A binder for this glyoxalase/fosfomycin resistance/dioxygenase domain-containing protein had to cover a surface that mixed grease with charge. Methionines, aliphatic side chains and aromatic rings lay across strands and loops, alongside glutamates that would be costly to bury without polar partners. All structures and binding outcomes described here were computed by a predictive model, not measured.

Target sequence: MSHNPVVHFEMGYHDRERMKKFYESALGWNMQQMGPEMGNYVVAHTAETDDKGMVKTPGTINGGFYQKSDDPTSHAPSVVIAVSDIKNVMEAVEANGGKILGAMNEKGETGMDPVMIPGVGLWISFQDTEGNRVSLLQPNNGM

Starting minibinder, 76 residues long: DEEVVRALRAILASPEPPAFIGFDLRQGPLFASRVVDALRRGELSEDARRMLRSMSPEQKESYLRRAREVLRRRAQ

Folding the sequences together gives this model.
């Protein structure tokens, strides 16, 4: 069985320009502002990537920042874990004391099944035994 | 609505920049409709276009299929 690696991180912002300036100045990250049609997401390029978008340095990851909400689970950094079989991992999460938090579907309704994110793959989040929010992503290979 | 699909296909046919995730994954299913809406208004940003072009061939096919479904449902 292969490992299920962390491949992306996500954090929240309140003041977008303040957040961008902080990470650019303090850590040298390349911050890429996306438009309102992308939810005003900011892509954090922390490590160099090759011509296919894969990090060149083992153990590094890139991430992004979303606009924070009043939902407390949006207040802490979270990771995105790539999996080959999202249903199998969901079962393992529940069997080991975690809780599936669900996913919003295309109608804006939250359900307990993974959702297909076009161009990306199947996605759902869970809460671990410590209360952390963690995301699972089954990349859209072979679709 | 076929004009929107044709425009999206043209964006997706361009040379590939490095891949990246450019949106909040928690809202991911909504982005197909948001891209369609922005294309109809002529307002899709260059950064969004870059993100679309960065997807793998398989991801591009999946994205185009979803966009066609969004358009089909809205014609209802």
């Amino acid at each position: 069985m292969s490992h299920n690696p962390v491949v992306h991180f996500e954090m929240g912002y309140h003041d977008r320009e303040r957040m961008k300036k902080f990470y650019e100045s303090a850590l040298g990250w390349n911050m890429q502002q996306m438009g309102p049609e992308m939810g005003n997401y900011v892509v954090a390029h922390t490590a160099e990537t090759d011509d296919k978008g894969m990090v060149k340095t083992p153990g590094t990851i890139n991430g992004g920042f979303y606009q924070k909400s009043d939902d407390p689970t949006s207040h802490a950094p979270s990771v995105v874990i790539a999996v080959s079989d999202i249903k199998n991992v969901m079962e393992a999460v529940e069997a080991n004391g975690g809780k599936i938090l669900g996913a919003m579907n295309e109608k804006g309704e939250t359900g307990m099944d993974p959702v297909m994110i076009p161009g990306v793959g199947l996605w759902i989040s869970f809460q671990d035994t410590e209360g952390n929010r963690v995301s699972l992503l089954q990349p859209n290979n072979g679709m | 609505d076929e004009e929107v699909v044709r425009a999206l296909r043209a964006i997706l046919a361009s040379p590939e920049p490095p891949a990246f995730i450019g949106f909040d994954l928690r809202q991911g299913p909504l982005f197909a409709s948001r891209v369609v809406d922005a294309l109809r208004r002529g307002e899709l940003s260059e950064d969004a276009r870059r993100m679309l072009r960065s997807m793998s061939p398989e991801q591009k096919e999946s994205y185009l299929r979803r966009a066609r479904e969004v358009l089909r449902r809205r014609a209802q």

At the outset, a binder loop carrying Phe20, Ile21 and Phe23 lay against the target's His8, Met34 and Met38. The binder's second helix covered target Ile117 and Trp123, and its fourth reached target Glu106 and Pro118. Each variant was made from the best design so far, called the reference, and compared with it.

Relative to the starting reference, Phe23Ile, Met51Phe and Tyr63Phe together made a far better predicted binder. In the loop, the smaller Ile23 kept the old ring's contacts with target Met38 and Ile117. Position 51, in the third helix, went from grazing target Met38 to grazing Pro118 and Val120. Phe63, in the fourth, stayed on target Pro118 without the hydroxyl, while binder Asp24 left target Tyr66. A better hydrophobic fit was plausible, but no single swap could be credited. All three were carried forward.

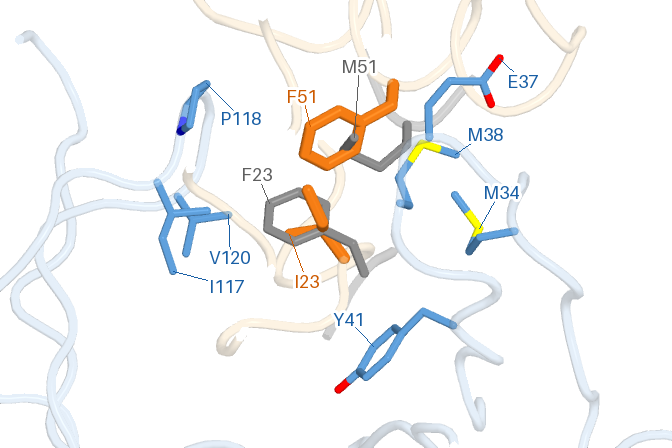
Phe23Ile and Met51Phe near target Met38, Ile117, Pro118 and Val120, with old side chains gray, new ones orange and target residues blue. Dashes in these pictures mark polar contacts in a single prediction; the discussion ignores those that don't recur across predictions.

Here is what Ile21Leu, Leu44Ala and Ala48Met did: they sharply lowered predicted affinity. In the reference, loop residues Ile21 and Leu44 rested on target His8 and Glu37, respectively, and Ala48 in the third helix met target Glu37 and Met38. The variant could not be placed reliably, so crowding by the longer methionine was only one possible cause.

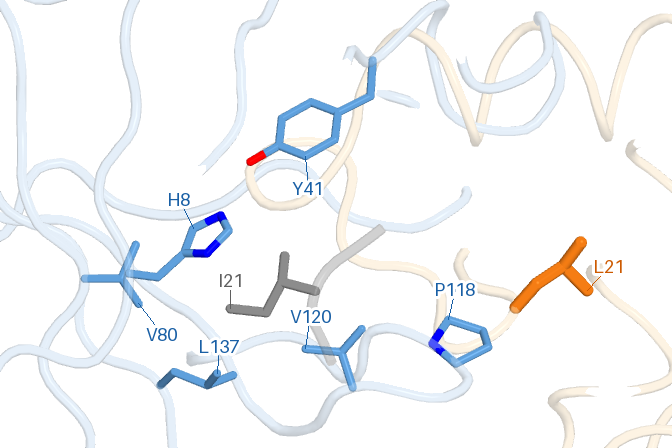
Ile21Leu, overlaid on the reference pose, near target His8, Tyr41 and Leu137.

Introducing Leu44His alone greatly decreased the expected affinity. Leucine had lain against target Glu37, and with histidine no dependable binding arrangement emerged. A polar ring may have been a poor replacement for an aliphatic group beside the glutamate's carbon stem.

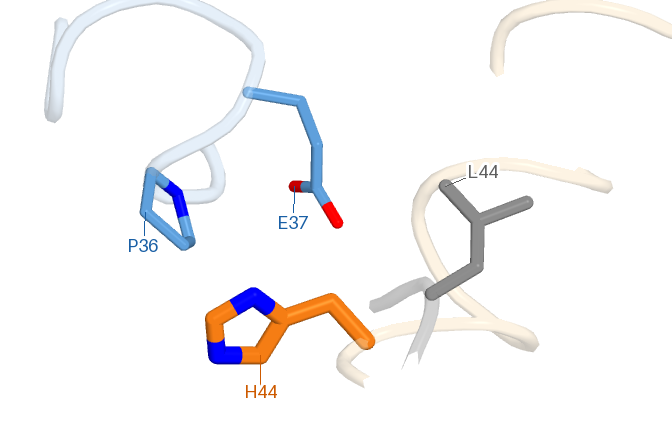
Leu44His, overlaid on the reference pose, beside target Pro36 and Glu37.

Compared with the reference, Leu25Ile gave a poorer binder in the model. Leu25, in the second helix, touched target Glu10, Val80, Ile117 and Trp123; isoleucine kept all but Val80. Branching closer to the backbone changes a side chain's reach and suits helices less well, and either effect could have mattered.

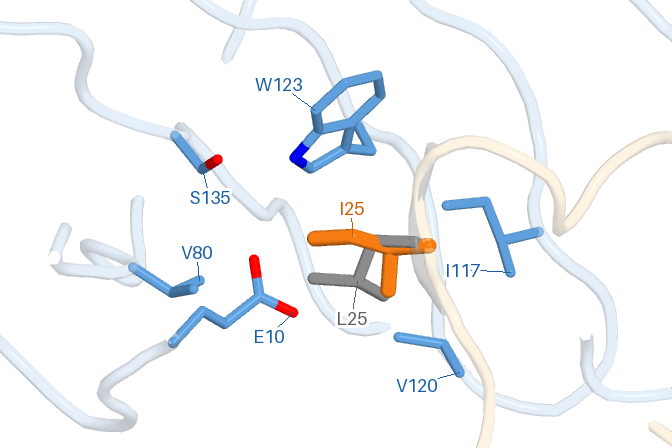
Leu25Ile among target Glu10, Val80, Ile117 and Trp123.

Ser62Asp kept predicted affinity about the same. The serine, in the fourth helix, only brushed target Met143, and aspartate found no lasting partner. Elsewhere, binder Met55 and Gln59 picked up target Pro118 and Asn140, respectively, while binder Phe31 left Pro118 and Arg73 lost its salt bridge to target Glu106. These shifts may have cancelled out, and the swap was not kept.

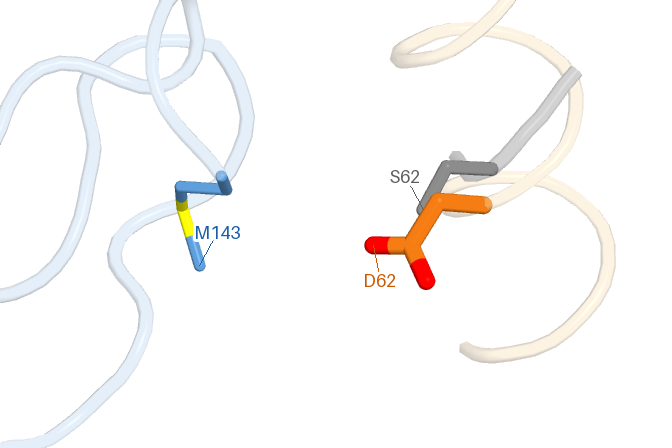
Ser62Asp beside target Met143.

Introducing Ile21Gln, Ile23Trp and Phe31Trp cut computed affinity steeply. The original side chains had met target His8, Glu37, Met38, Ile117 and Pro118, whereas the variant had no trustworthy placement. Added polarity or bulk in the loop, or the larger ring in the second helix, could each have spoiled the fit.

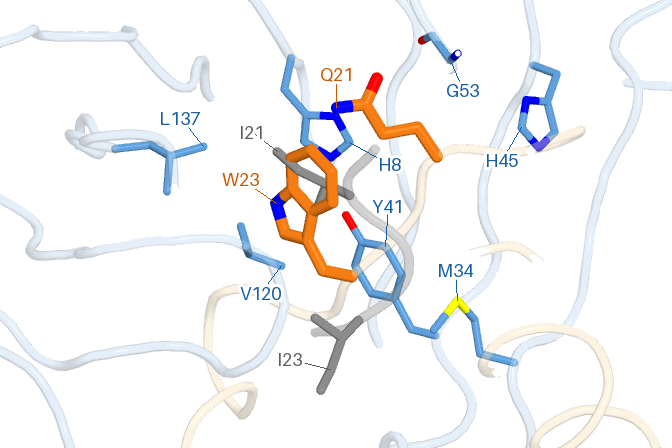
Ile23Trp and Ile21Gln with target His8, Met34, Tyr41 and Leu137.

Against the reference, Ile23Leu made a weaker predicted binder. Both isomers reached from the loop to target Met38 and Ile117, so the contacts did not explain the loss.

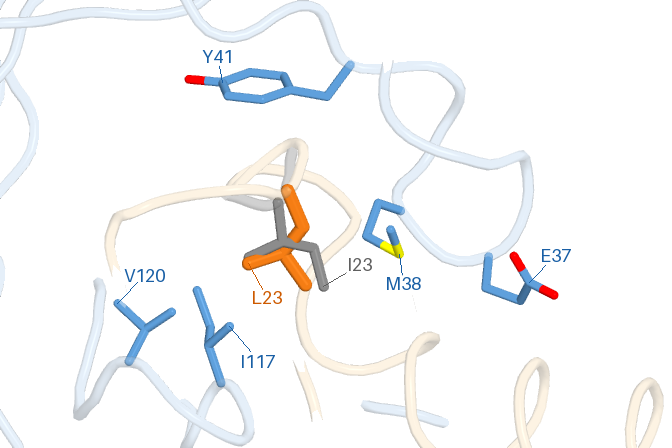
Ile23Leu near target Met38, Tyr41 and Ile117.

Here is what Ala19Phe did: it raised modelled affinity. The loop alanine had made no steady contact, but the phenyl ring reached target Gln32 and Met34, probably extending the buried surface, since methionine pairs well with aromatic rings. Binder Ile21 also gained target Tyr41, and Phe51 gained target Met34. Binder Leu25 lost target Val80, suggesting that this contact was dispensable. The variant became the reference.

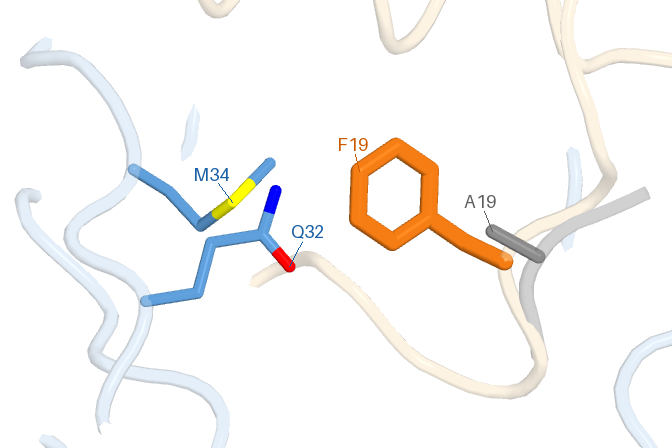
Ala19Phe beside target Gln32 and Met34.

Introducing Arg34Ala greatly decreased predicted affinity. This second-helix position still touched target Glu37, but no longer offered it a positive charge. Binder Phe31 lost Glu37, Phe19 lost target Gln32, and Asp24 gave up its backbone hydrogen bond to target Met38 while approaching the like-charged target Glu10. Although binder Phe20 gained target His8, the pattern suggested that arginine had helped seat the wider interface.

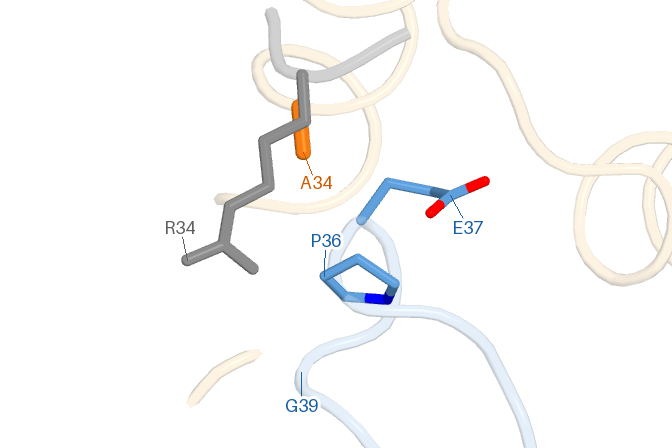
Arg34Ala near target Pro36, Glu37 and Gly39.

Relative to the reference, Ile21Ala, Leu25Ile and Glu43Asp yielded a much poorer computed binder. Ala21 retained target His8 but lost Tyr41 and Leu137, Ile25 added target Glu10, and loop position 43 still only skimmed target Glu37. Among other shifts, binder Phe20, Phe31 and Ala48 lost target Val7, Pro118 and Met38, respectively. Reduced hydrophobic coverage was a likely contributor, though Leu25Ile had already been unfavorable alone.

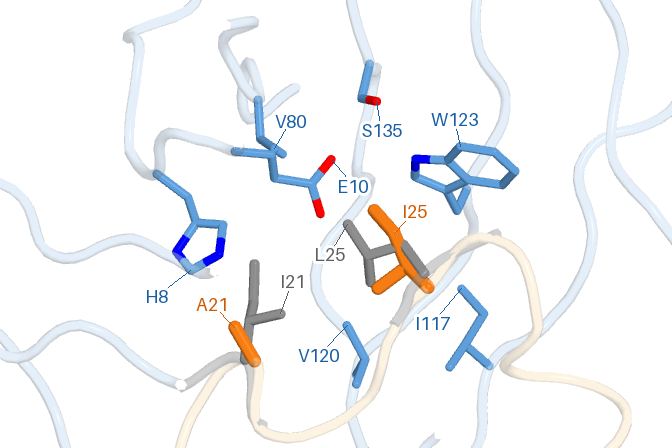
Leu25Ile and Ile21Ala with target His8, Glu10, Ile117 and Trp123.

The combined effect of Arg26Ile, Gln27Ala and Phe31Leu was a large fall in expected affinity. All three sat in the second helix. Arg26 had hydrogen-bonded to target Tyr66 and lain against Tyr66, Trp123 and Arg133; Gln27 had met target Met104; and Phe31 had covered target Glu37, Met38 and Pro118. With all three shortened, the model found no convincing complex, and their effects could not be separated.

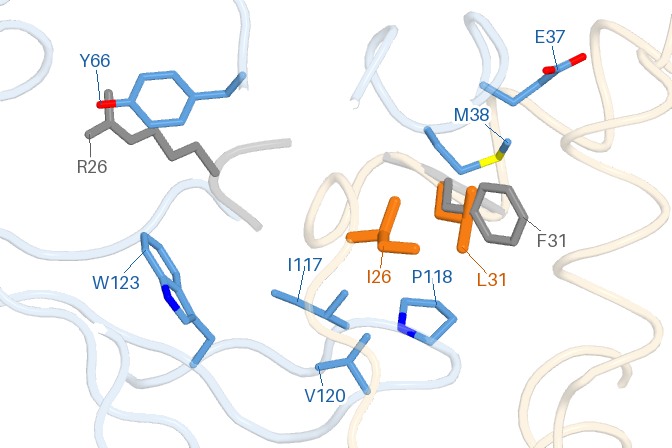
Arg26Ile and Phe31Leu, overlaid on the reference pose, near target Met38, Tyr66, Pro118 and Trp123.

Introducing Ser62Glu left predicted affinity essentially unchanged. Serine touched target Met143 in this reference, and glutamate formed no persistent contact. As with aspartate, the position appeared to contribute little, and serine stayed.

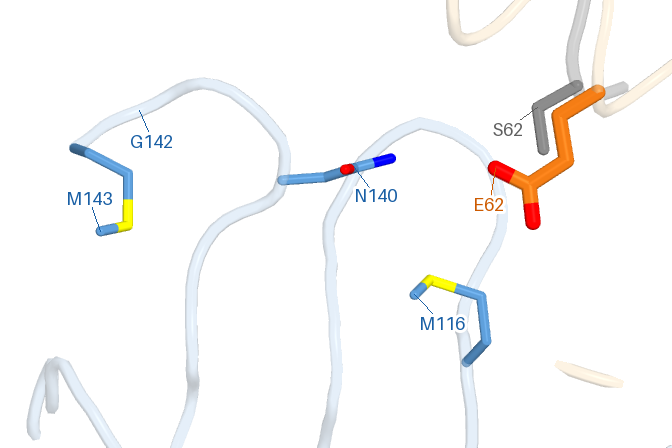
Ser62Glu near target Asn140, Gly142 and Met143.

Set against the reference, Leu25Ile, Arg26Asn and Arg73Glu made a far weaker binder in the prediction. Ile25 traded target Ile117 for Glu10, and Asn26 only grazed target Tyr66. The charge reversal at 73, in the fourth helix, removed a salt bridge to target Glu106. Binder Phe20 also lost target Val7, and Ile21 lost target Tyr41 and Leu137, so the damage may have had several sources.

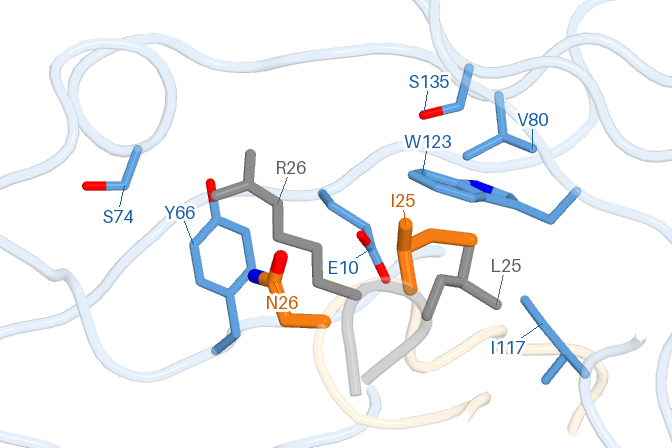
Leu25Ile and Arg26Asn with target Glu10, Tyr66, Ile117 and Trp123.

Here is what Arg26Ile did by itself: it drastically lowered computed affinity. The binder's placement became uncertain even with Gln27 and Phe31 intact. Isoleucine could not supply the hydrogen bond to target Tyr66 or match arginine's reach along Tyr66 and Trp123. Those interactions apparently outweighed any repulsion from the nearby target Arg133.

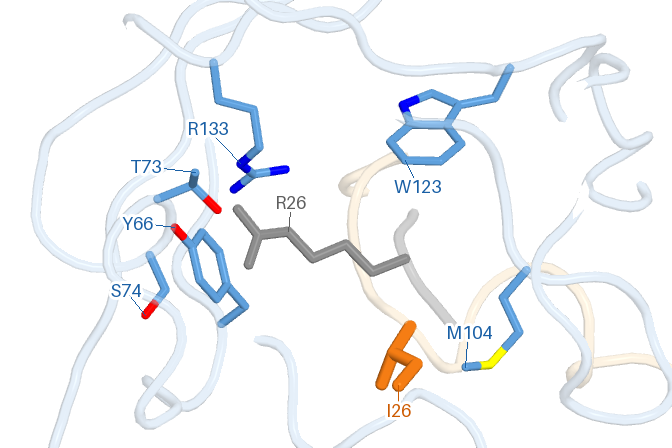
Arg26Ile, overlaid on the reference pose, near target Tyr66, Trp123 and Arg133.

Introducing Ile23Leu, this time with Phe19 present, left modelled affinity about level. Isoleucine here touched only target Met38; leucine added target Ile117, while binder Phe51 lost target Met34 and Met38. The trade may have been even, and Ile23 was retained. The same swap had been harmful earlier, a reminder that an outcome can depend on the surrounding design.

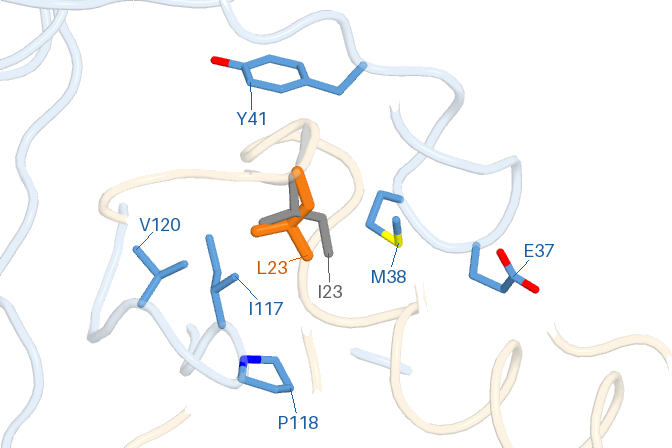
Ile23Leu with target Met38, Ile117 and Pro118.

Relative to the reference, Asp24Ala produced a far poorer predicted binder. This loop aspartate had rested on target Tyr41 and shared a backbone-to-backbone hydrogen bond with target Met38. Alanine could in principle make that bond, so the aspartate side chain may have helped shape the loop, but the variant gave no reliable structure with which to check.

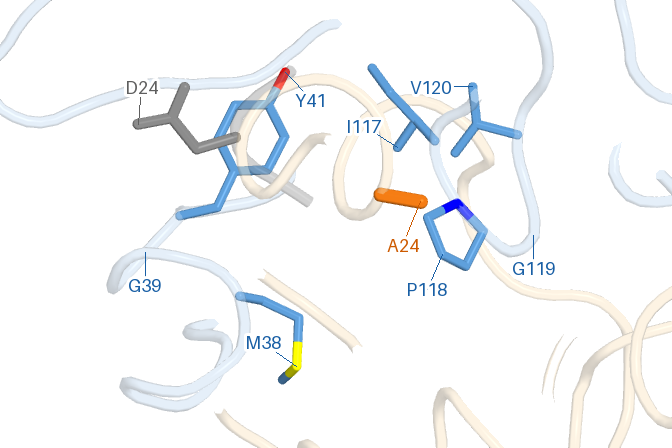
Asp24Ala, overlaid on the reference pose, near target Met38, Gly39 and Tyr41.

The best design overall carried Ala19Phe, Phe23Ile, Met51Phe and Tyr63Phe. It was predicted to bind far better than the start, with a confidently modelled interface.

Final sequence: DEEVVRALRAILASPEPPFFIGIDLRQGPLFASRVVDALRRGELSEDARRFLRSMSPEQKESFLRRAREVLRRRAQ

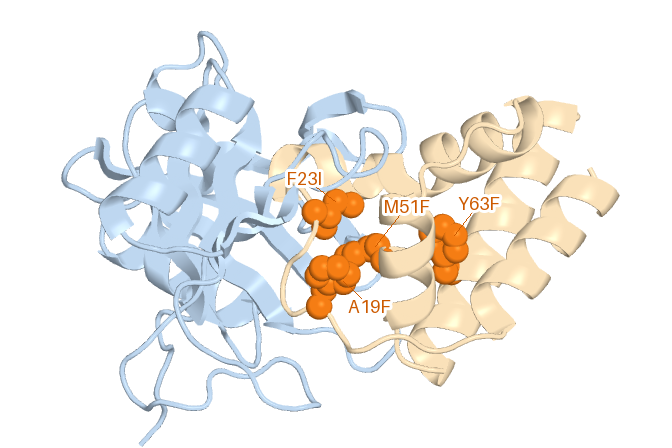
The final complex, with the target pale blue, the binder pale orange and the side chains changed from the start as orange spheres.

Taken together, the predictions favored broad hydrophobic coverage supported by specific polar residues. In the binder's loop, that meant an aromatic ring at 19 for target Gln32 and Met34, isoleucine at 21 for target His8, Tyr41 and Leu137, a branched aliphatic residue at 23 for target Met38, and aspartate at 24. In the second helix, leucine was preferred at 25 against target Ile117 and Trp123, and arginine at 26 against target Tyr66 and Trp123. Binder Arg34 and Leu44 suited target Glu37. The best design also placed phenylalanines at 31, 51 and 63 around target Met38 and Pro118, and arginines at 66 and 73 by target Glu106, although none of these was tested alone.

The predictions disfavored shortening binder Asp24, Arg26 or Arg34 to nonpolar residues, branching near the backbone at 25, and histidine at 44. Acidic side chains at 62 brought no benefit. The one gain traceable to a single swap came from giving an idle loop position a ring that could reach the target.